# Side-chain swaps in a minibinder against a Mytilus C1q domain-containing protein

The starting design is a 93-residue minibinder that rests its first two helices, and the loop between them, against a C1q domain-containing protein from the mussel Mytilus.

Target: MKCMHISEIQTQKKSPLFYVELSGNRQLQKNSIVKFDTQFIDEGNNFNTGDGIFVAPTSGVYLFSWTIQTYSSKTVQTELRVDNIVRGKHLMNLGSAGYFATTRNVFCAVNKGDHVWIQTDNHYADNYFQDLSGGVRSSFMGIFIQEH

Starting binder: GMSIKKATALMRLQVHQLVSGVGDENVLYMGARLIRVVIDNFKNREKYKSAEEFTDAVLDETKRLYDATSDPNVKRLLSGFIEFLEALAEAAR

A model of the two together, with the target as the first chain:
Amino acid sequence: MKCMHISEIQTQKKSPLFYVELSGNRQLQKNSIVKFDTQFIDEGNNFNTGDGIFVAPTSGVYLFSWTIQTYSSKTVQTELRVDNIVRGKHLMNLGSAGYFATTRNVFCAVNKGDHVWIQTDNHYADNYFQDLSGGVRSSFMGIFIQEH
Amino acid sequence: GMSIKKATALMRLQVHQLVSGVGDENVLYMGARLIRVVIDNFKNREKYKSAEEFTDAVLDETKRLYDATSDPNVKRLLSGFIEFLEALAEAAR
């Protein structure tokens, strides 16, 4: 039996694409990496669910998108870091009741080997992440767009 | 060109944008369900010959969800995503 049909289906496997979610309710202190622990997609095996860090396998422009799900009157403020340099921030401060999700998107130039992660910044002492049962969770996505 | 990887990323991005800032629990649940539709179709992407075919599959499932709900806020989410998918399919032709 030949394995050529399996290899014929292999396309774009090297192009980075990941989508991960954060299970369970979390309360993180300031300056804490958000350790997204639930992997749905990781083309190229570049995201480590043990530490919440994506390591760029190739240089280029990436789109990173992260969604924070939280609960009424809770505070959370996060930032995207690329090789420990802040490349995107958002403030999430809810004035309404109930569950709430917000999304931030960042296009950024990334070098091969750069470490990319989401962390709480230094604004709030406590940062809340809510897992609404049925899979409404905080999430993090990254996709390679193009070479420089 | 529109690849299936780019189409799937744009779809997930759009779902997250459509639910962003929305405080309606049922809309958030449907958003999560749409994300699962997109992920499942992407994981089975070998059965599609093009980004257009992939997008049409997601569109068909989304239309079925639209027909299955009576919640007007959820219908607005689904209508917005249907509109986006129709535009994406056209761009992928």

Helix 1 crosses target strands bearing Tyr19, Thr103 and Met141, and the connecting loop pairs its backbone with target Ala101. Helix 2 runs from the target loop around Val136 toward Phe40 and Glu43.

All structures and outcomes here come from computation, not from experiment. Each variant is compared with the reference, the best design so far.

## Ile39→Met

Binder Ile39, in helix 2, packs against target Tyr19 and Phe40. What does methionine here do to binding?

Prediction: It impairs binding severely. The variant finds no reliable placement on the target. A branched, fairly rigid side chain may fit these aromatic rings better than a long, flexible one.

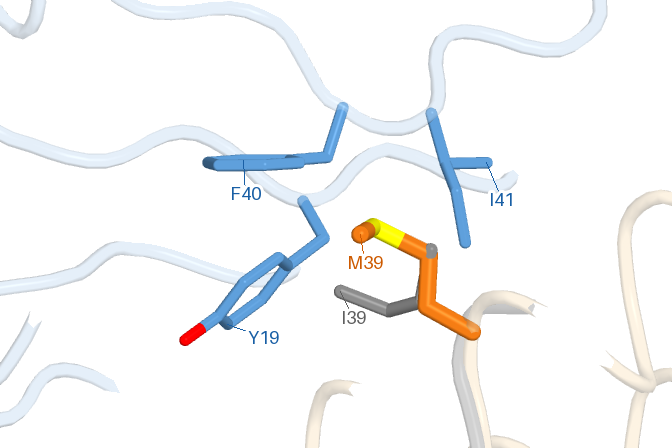
Ile39→Met overlaid on the earlier pose, with the old side chain gray, the new one orange and target Tyr19, Phe40 and Ile41 blue. Here and below, any dashes link polar atoms that lie close in one sampled model; the text goes by what most predictions agree on, which may be fewer bonds.

## Ala32→Leu

Binder Ala32, in helix 2, sits against target Val136. If the reference acquires leucine here, which way does binding move?

Prediction: Sharply downward, with no dependable docking arrangement. The helix probably lies too close to the target loop to admit the extra bulk.

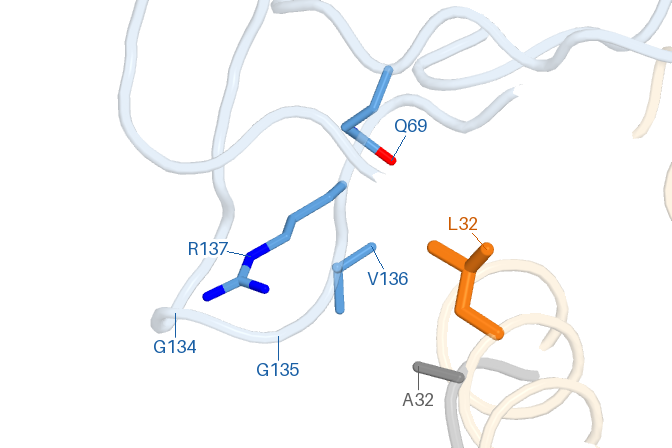
Ala32→Leu beside target Gln69 and the loop from Gly134 to Arg137.

## Arg12→Lys, Gly23→Asn and Tyr29→Arg

Binder Arg12, in helix 1, packs on target Tyr19 and Met141, while loop residue Gly23 only grazes Tyr99 and Phe100. Binder Tyr29, in helix 2, lies against Leu132 and Gly134 and hydrogen-bonds to the Ser133 backbone. Should we expect these swaps together to boost binding?

Prediction: Yes, a large boost is likely, and this variant becomes the reference. Lys12 keeps the same partners. Asn23 hydrogen-bonds to the backbone of target Ala97 and Tyr99, Arg29 bonds to both the backbone and side chain of Ser133, and binder Glu25 gains contact with Leu132. The added polar contacts may secure the target's loops, but no single swap can take the credit.

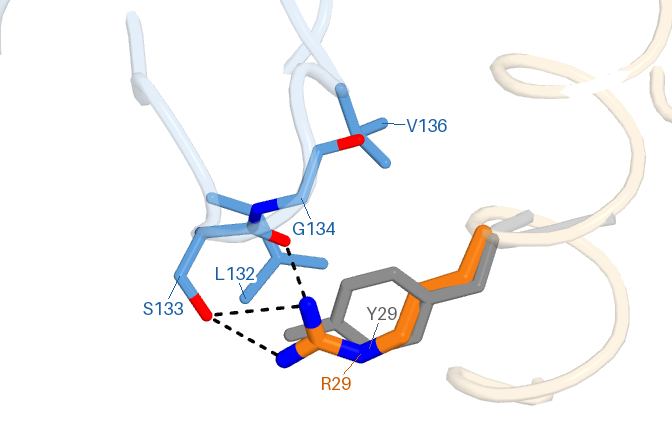
Tyr29→Arg near target Leu132, Ser133, Gly134 and Val136.

## Phe42→Tyr

Binder Phe42, in helix 2, nestles against target Leu17, Ile41 and Glu43. How does tyrosine affect binding?

Prediction: It leaves binding about unchanged, so Phe42 stays. Tyrosine keeps the packing and adds a hydrogen bond to Glu43, which perhaps only repays the cost of taking these polar groups out of water.

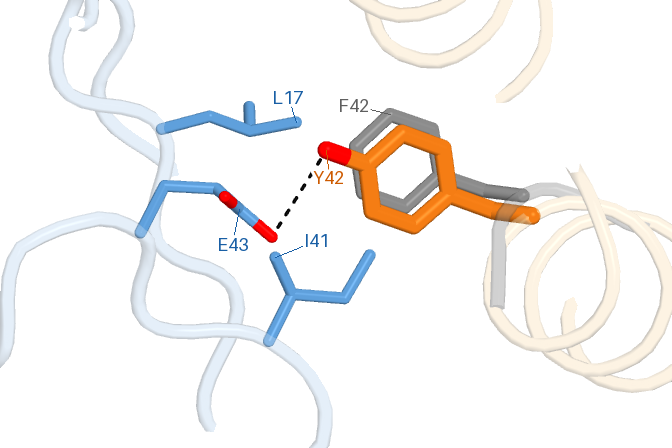
Phe42→Tyr with target Leu17, Ile41 and Glu43.

## Arg36→Lys

Binder Arg36, in helix 2, forms a salt bridge with target Glu21, packs on Phe40 and hydrogen-bonds to the Gly135 backbone, close to the like charge of Arg137. With lysine instead, where does binding go?

Prediction: Steeply down, and the binder's position becomes uncertain. Positive charge alone seems insufficient; arginine's reach or flat tip may matter.

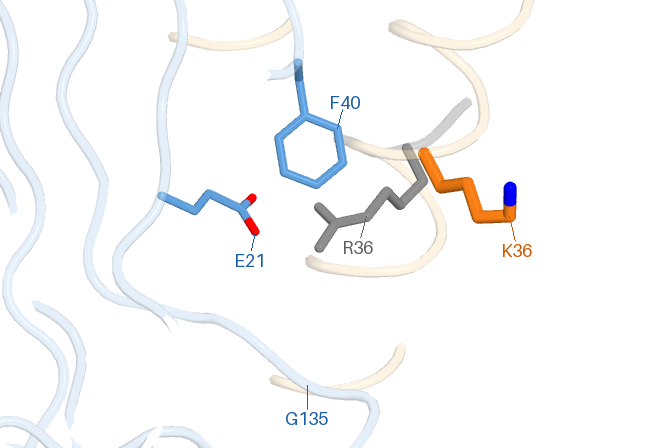
Arg36→Lys with target Glu21, Phe40 and Gly135.

## Arg36→Phe

The reference still has Arg36 bridging to target Glu21 and leaning on Phe40. Is phenylalanine likely to strengthen binding?

Prediction: No, expect a large decline, again without a trustworthy model of the complex. This ring cannot donate hydrogen bonds and may offer too little in exchange for arginine's contacts.

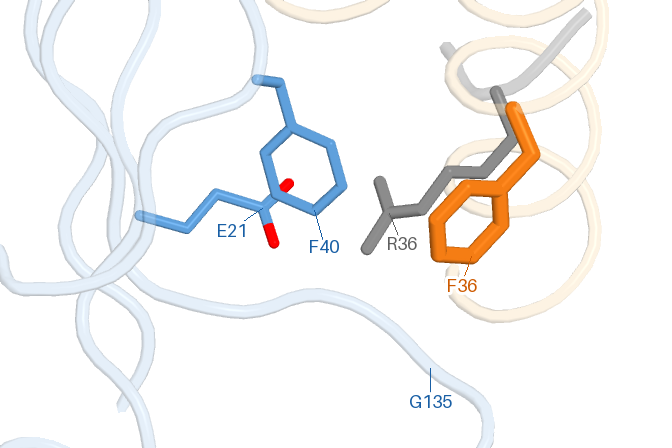
Arg36→Phe with target Glu21, Phe40 and Gly135.

## Lys43→Phe

Binder Lys43, in helix 2, hydrogen-bonds to the backbone of target Phe40. What effect does phenylalanine have on binding?

Prediction: It weakens binding, and Lys43 stays. The new ring packs on Phe40, but that apparently does not make up for the lost hydrogen bond.

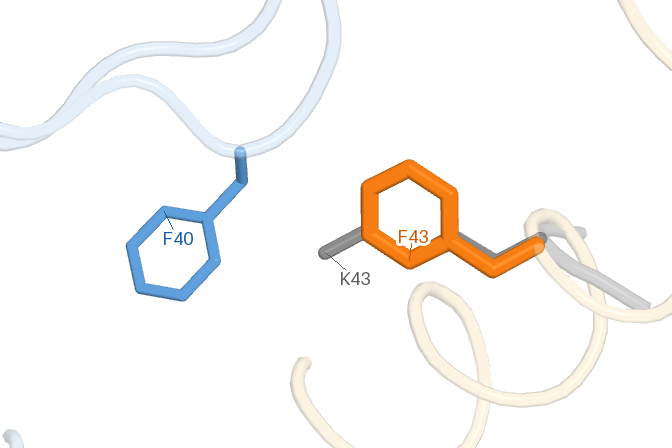
Lys43→Phe beside target Phe40.

## Leu28→Met

Binder Leu28, in helix 2, rests on target Tyr99. Suppose it becomes methionine: which direction does binding take?

Prediction: Downward, most likely. Met28 packs on Ala101 and Val136 instead, and binder His16 loses its hydrogen bond to target Thr67. The longer chain may shift how the binder sits, so Leu28 is retained.

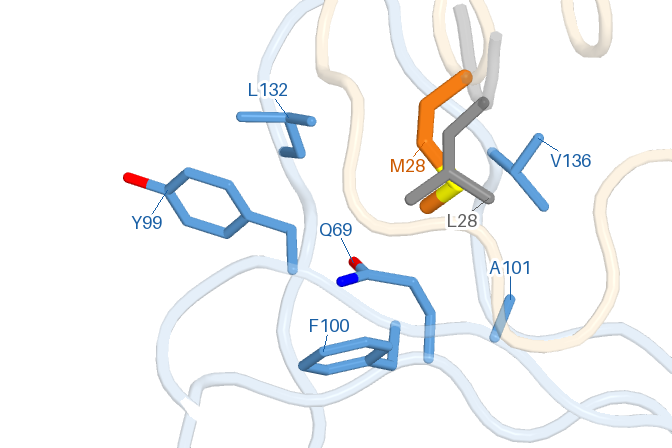
Leu28→Met among target Gln69, Tyr99, Phe100, Ala101, Leu132 and Val136.

## Asn23→Glu

In the binder's loop, Asn23 hydrogen-bonds to the backbone of target Ala97 and Tyr99 and touches Gly98. Should glutamate improve binding?

Prediction: No, expect little change, and Asn23 remains. Glu23 packs on and hydrogen-bonds to Ser96 instead, suggesting that this target loop offers interchangeable polar footholds.

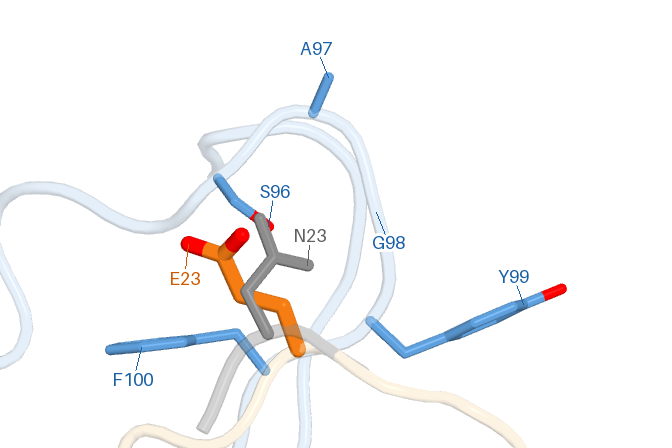
Asn23→Glu along the target stretch from Ser96 to Phe100.

## Glu25→Ser, Arg29→Leu and Arg45→Asn

Along binder helix 2, Glu25 packs on target Tyr99 and Leu132, Arg29 hydrogen-bonds to Ser133, and Arg45 forms a salt bridge with Glu43. What do these swaps together do to binding?

Prediction: They impair it greatly, leaving no convincing bound arrangement. Shorter, neutral side chains probably give up holds at both ends of the helix, though their separate effects are unresolved.

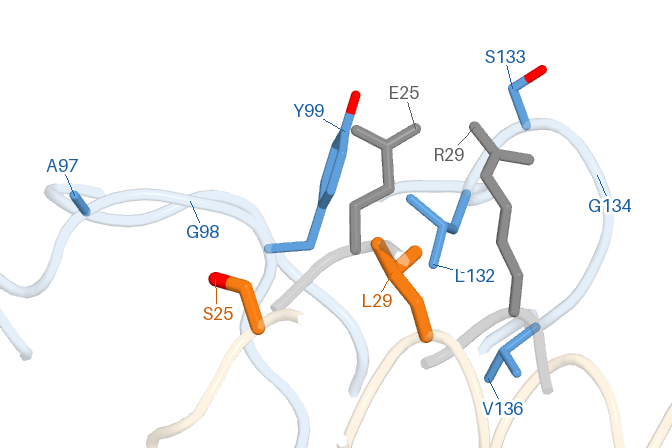
Arg29→Leu and Glu25→Ser near target Tyr99, Leu132, Ser133 and Val136.

## Ser20→Asp

In the reference, binder loop residue Ser20 just brushes target Ala101, Thr102 and Thr103. If aspartate takes its place, which way does binding shift?

Prediction: Upward, and this variant becomes the reference. Asp20 hydrogen-bonds to the Thr103 backbone, although binder Glu25 loses touch with Leu132. The carboxylate may anchor the loop to the target strand more firmly than serine's hydroxyl.

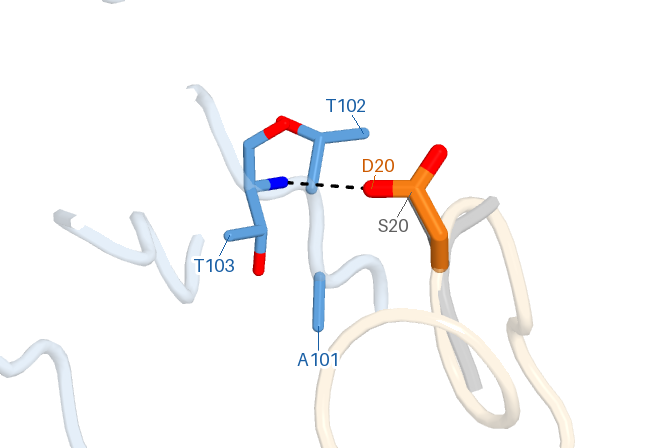
Ser20→Asp against target Ala101, Thr102 and Thr103.

## Arg45→Gly

Binder Arg45, in helix 2, pairs its charge with target Glu43. Can we expect glycine to boost binding?

Prediction: No, expect a steep decline. Gly45 makes no lasting contact with the target. Losing the salt bridge is a likely cause, and glycine may also loosen the helix.

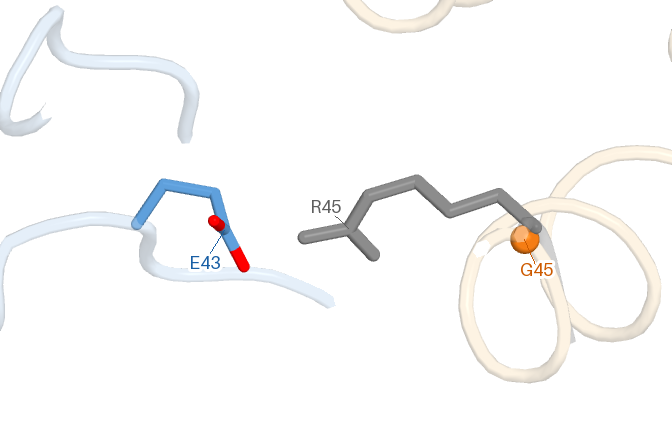
Arg45→Gly opposite target Glu43.

## Lys12→Ile

Binder Lys12, in helix 1, lies across target Tyr19 and Met141. How does isoleucine change binding?

Prediction: It enhances binding, making this variant the reference. Ile12 keeps both partners, and its compact, nonpolar side chain plausibly suits them better while leaving room nearby. Binder His16 now packs on Tyr19 and hydrogen-bonds to Ser139, and Glu25 regains Leu132.

The gain comes despite some losses: binder Lys5 gives up its salt bridge to Glu43, Leu28 a contact with Val136, and Arg29 its bond to the Ser133 side chain.

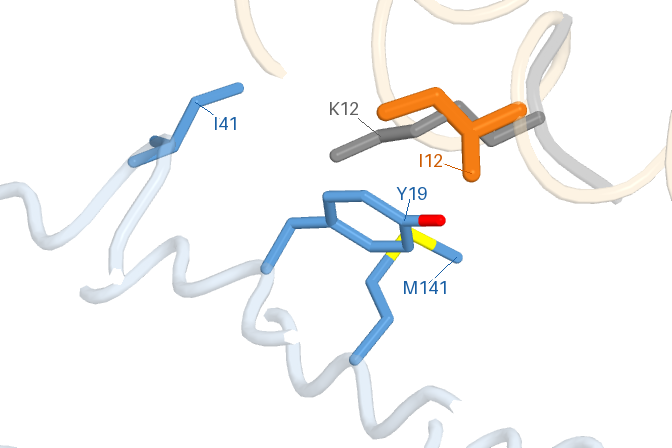
Lys12→Ile with target Tyr19, Ile41 and Met141.

## Arg36→Trp

Binder Arg36 still pairs with target Glu21 and packs on Phe40, near Arg137. Were it tryptophan, where would binding move?

Prediction: Probably nowhere, so Arg36 stays. Trp36 only skims Phe40, and the salt bridge is gone. The contacts do not explain why tryptophan is tolerated when lysine and phenylalanine are not, though the reference has since gained Asp20 and Ile12.

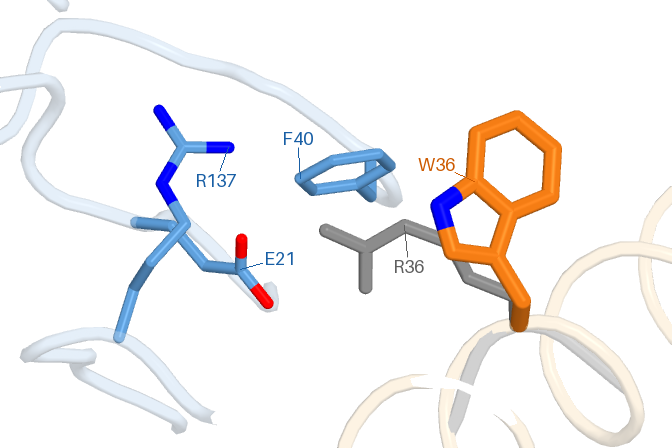
Arg36→Trp with target Glu21, Phe40 and Arg137.

## Ile12→Tyr

Binder Ile12 packs against target Tyr19 and Met141. Should we expect tyrosine to raise binding?

Prediction: No, a decline is likely, and Ile12 is kept. Tyr12 retains the packing and hydrogen-bonds to Ser139, but binder His16 loses its contacts with both Ser139 and Tyr19. The large ring seems to gain its bond at its neighbor's expense.

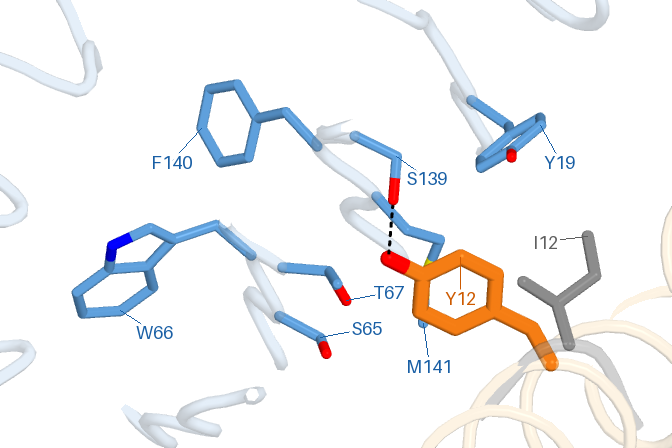
Ile12→Tyr near target Tyr19, Thr67, Ser139 and Met141.

## Gln17→Met

Binder Gln17, in helix 1, now makes only glancing contact with target Thr103 and Asn105. What does methionine do to binding?

Prediction: It leaves binding much the same, and Gln17 stays. Met17 packs on Thr103, but a nonpolar contact on this polar patch probably adds little.

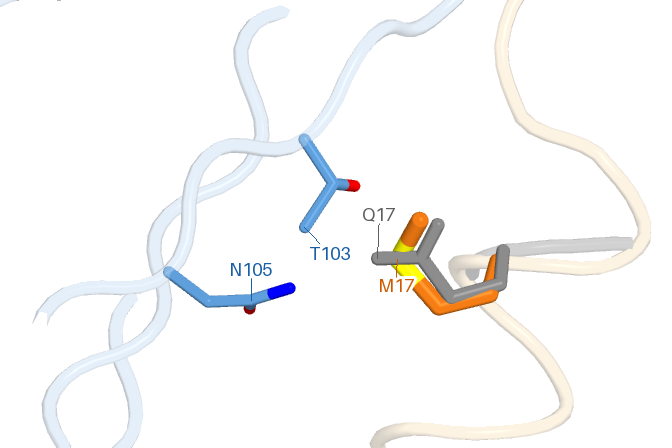
Gln17→Met beside target Thr103 and Asn105.

## What the target wants from a binder

The best design carries Ile12, Asp20, Asn23 and Arg29. It has a confidently modelled interface and is predicted to bind far better than the starting design.

Final binder: GMSIKKATALMILQVHQLVDGVNDENVLRMGARLIRVVIDNFKNREKYKSAEEFTDAVLDETKRLYDATSDPNVKRLLSGFIEFLEALAEAAR

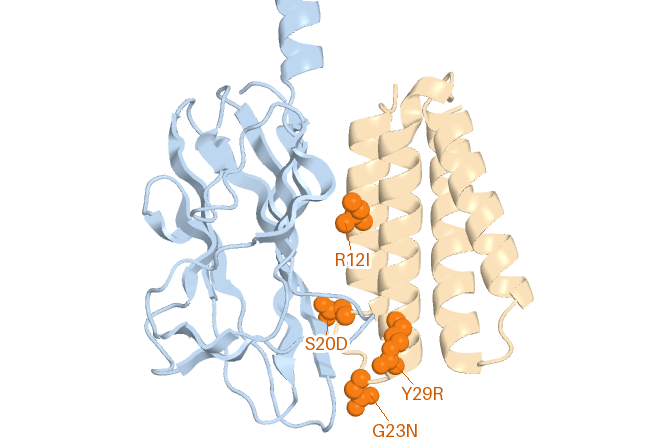
The final complex, with the target pale blue, the binder pale orange and side chains that differ from the start as orange spheres.

The predictions favor closely fitted nonpolar side chains: binder Ile12 on target Tyr19 and Met141, Ile39 on Tyr19 and Phe40, Leu28 on Tyr99, and a small Ala32 against Val136. Either phenylalanine or tyrosine serves at binder position 42, over target Leu17 and Ile41.

Around this packing, they favor polar anchors: binder Asp20 on the target Thr103 backbone, His16 with room to reach Ser139, and Arg45 facing Glu43. Binder position 23 accepts asparagine or glutamate, while Arg29 at target Ser133 is supported only as part of a combined change. Binder position 36 takes arginine or, in the improved design, tryptophan.

On the binder, the predictions argue against leucine at 32, tyrosine at 12, methionine at 28 or 39, lysine or phenylalanine at 36, phenylalanine at 43 and glycine at 45. A new contact is no guarantee of a predicted gain, especially when it displaces an existing one.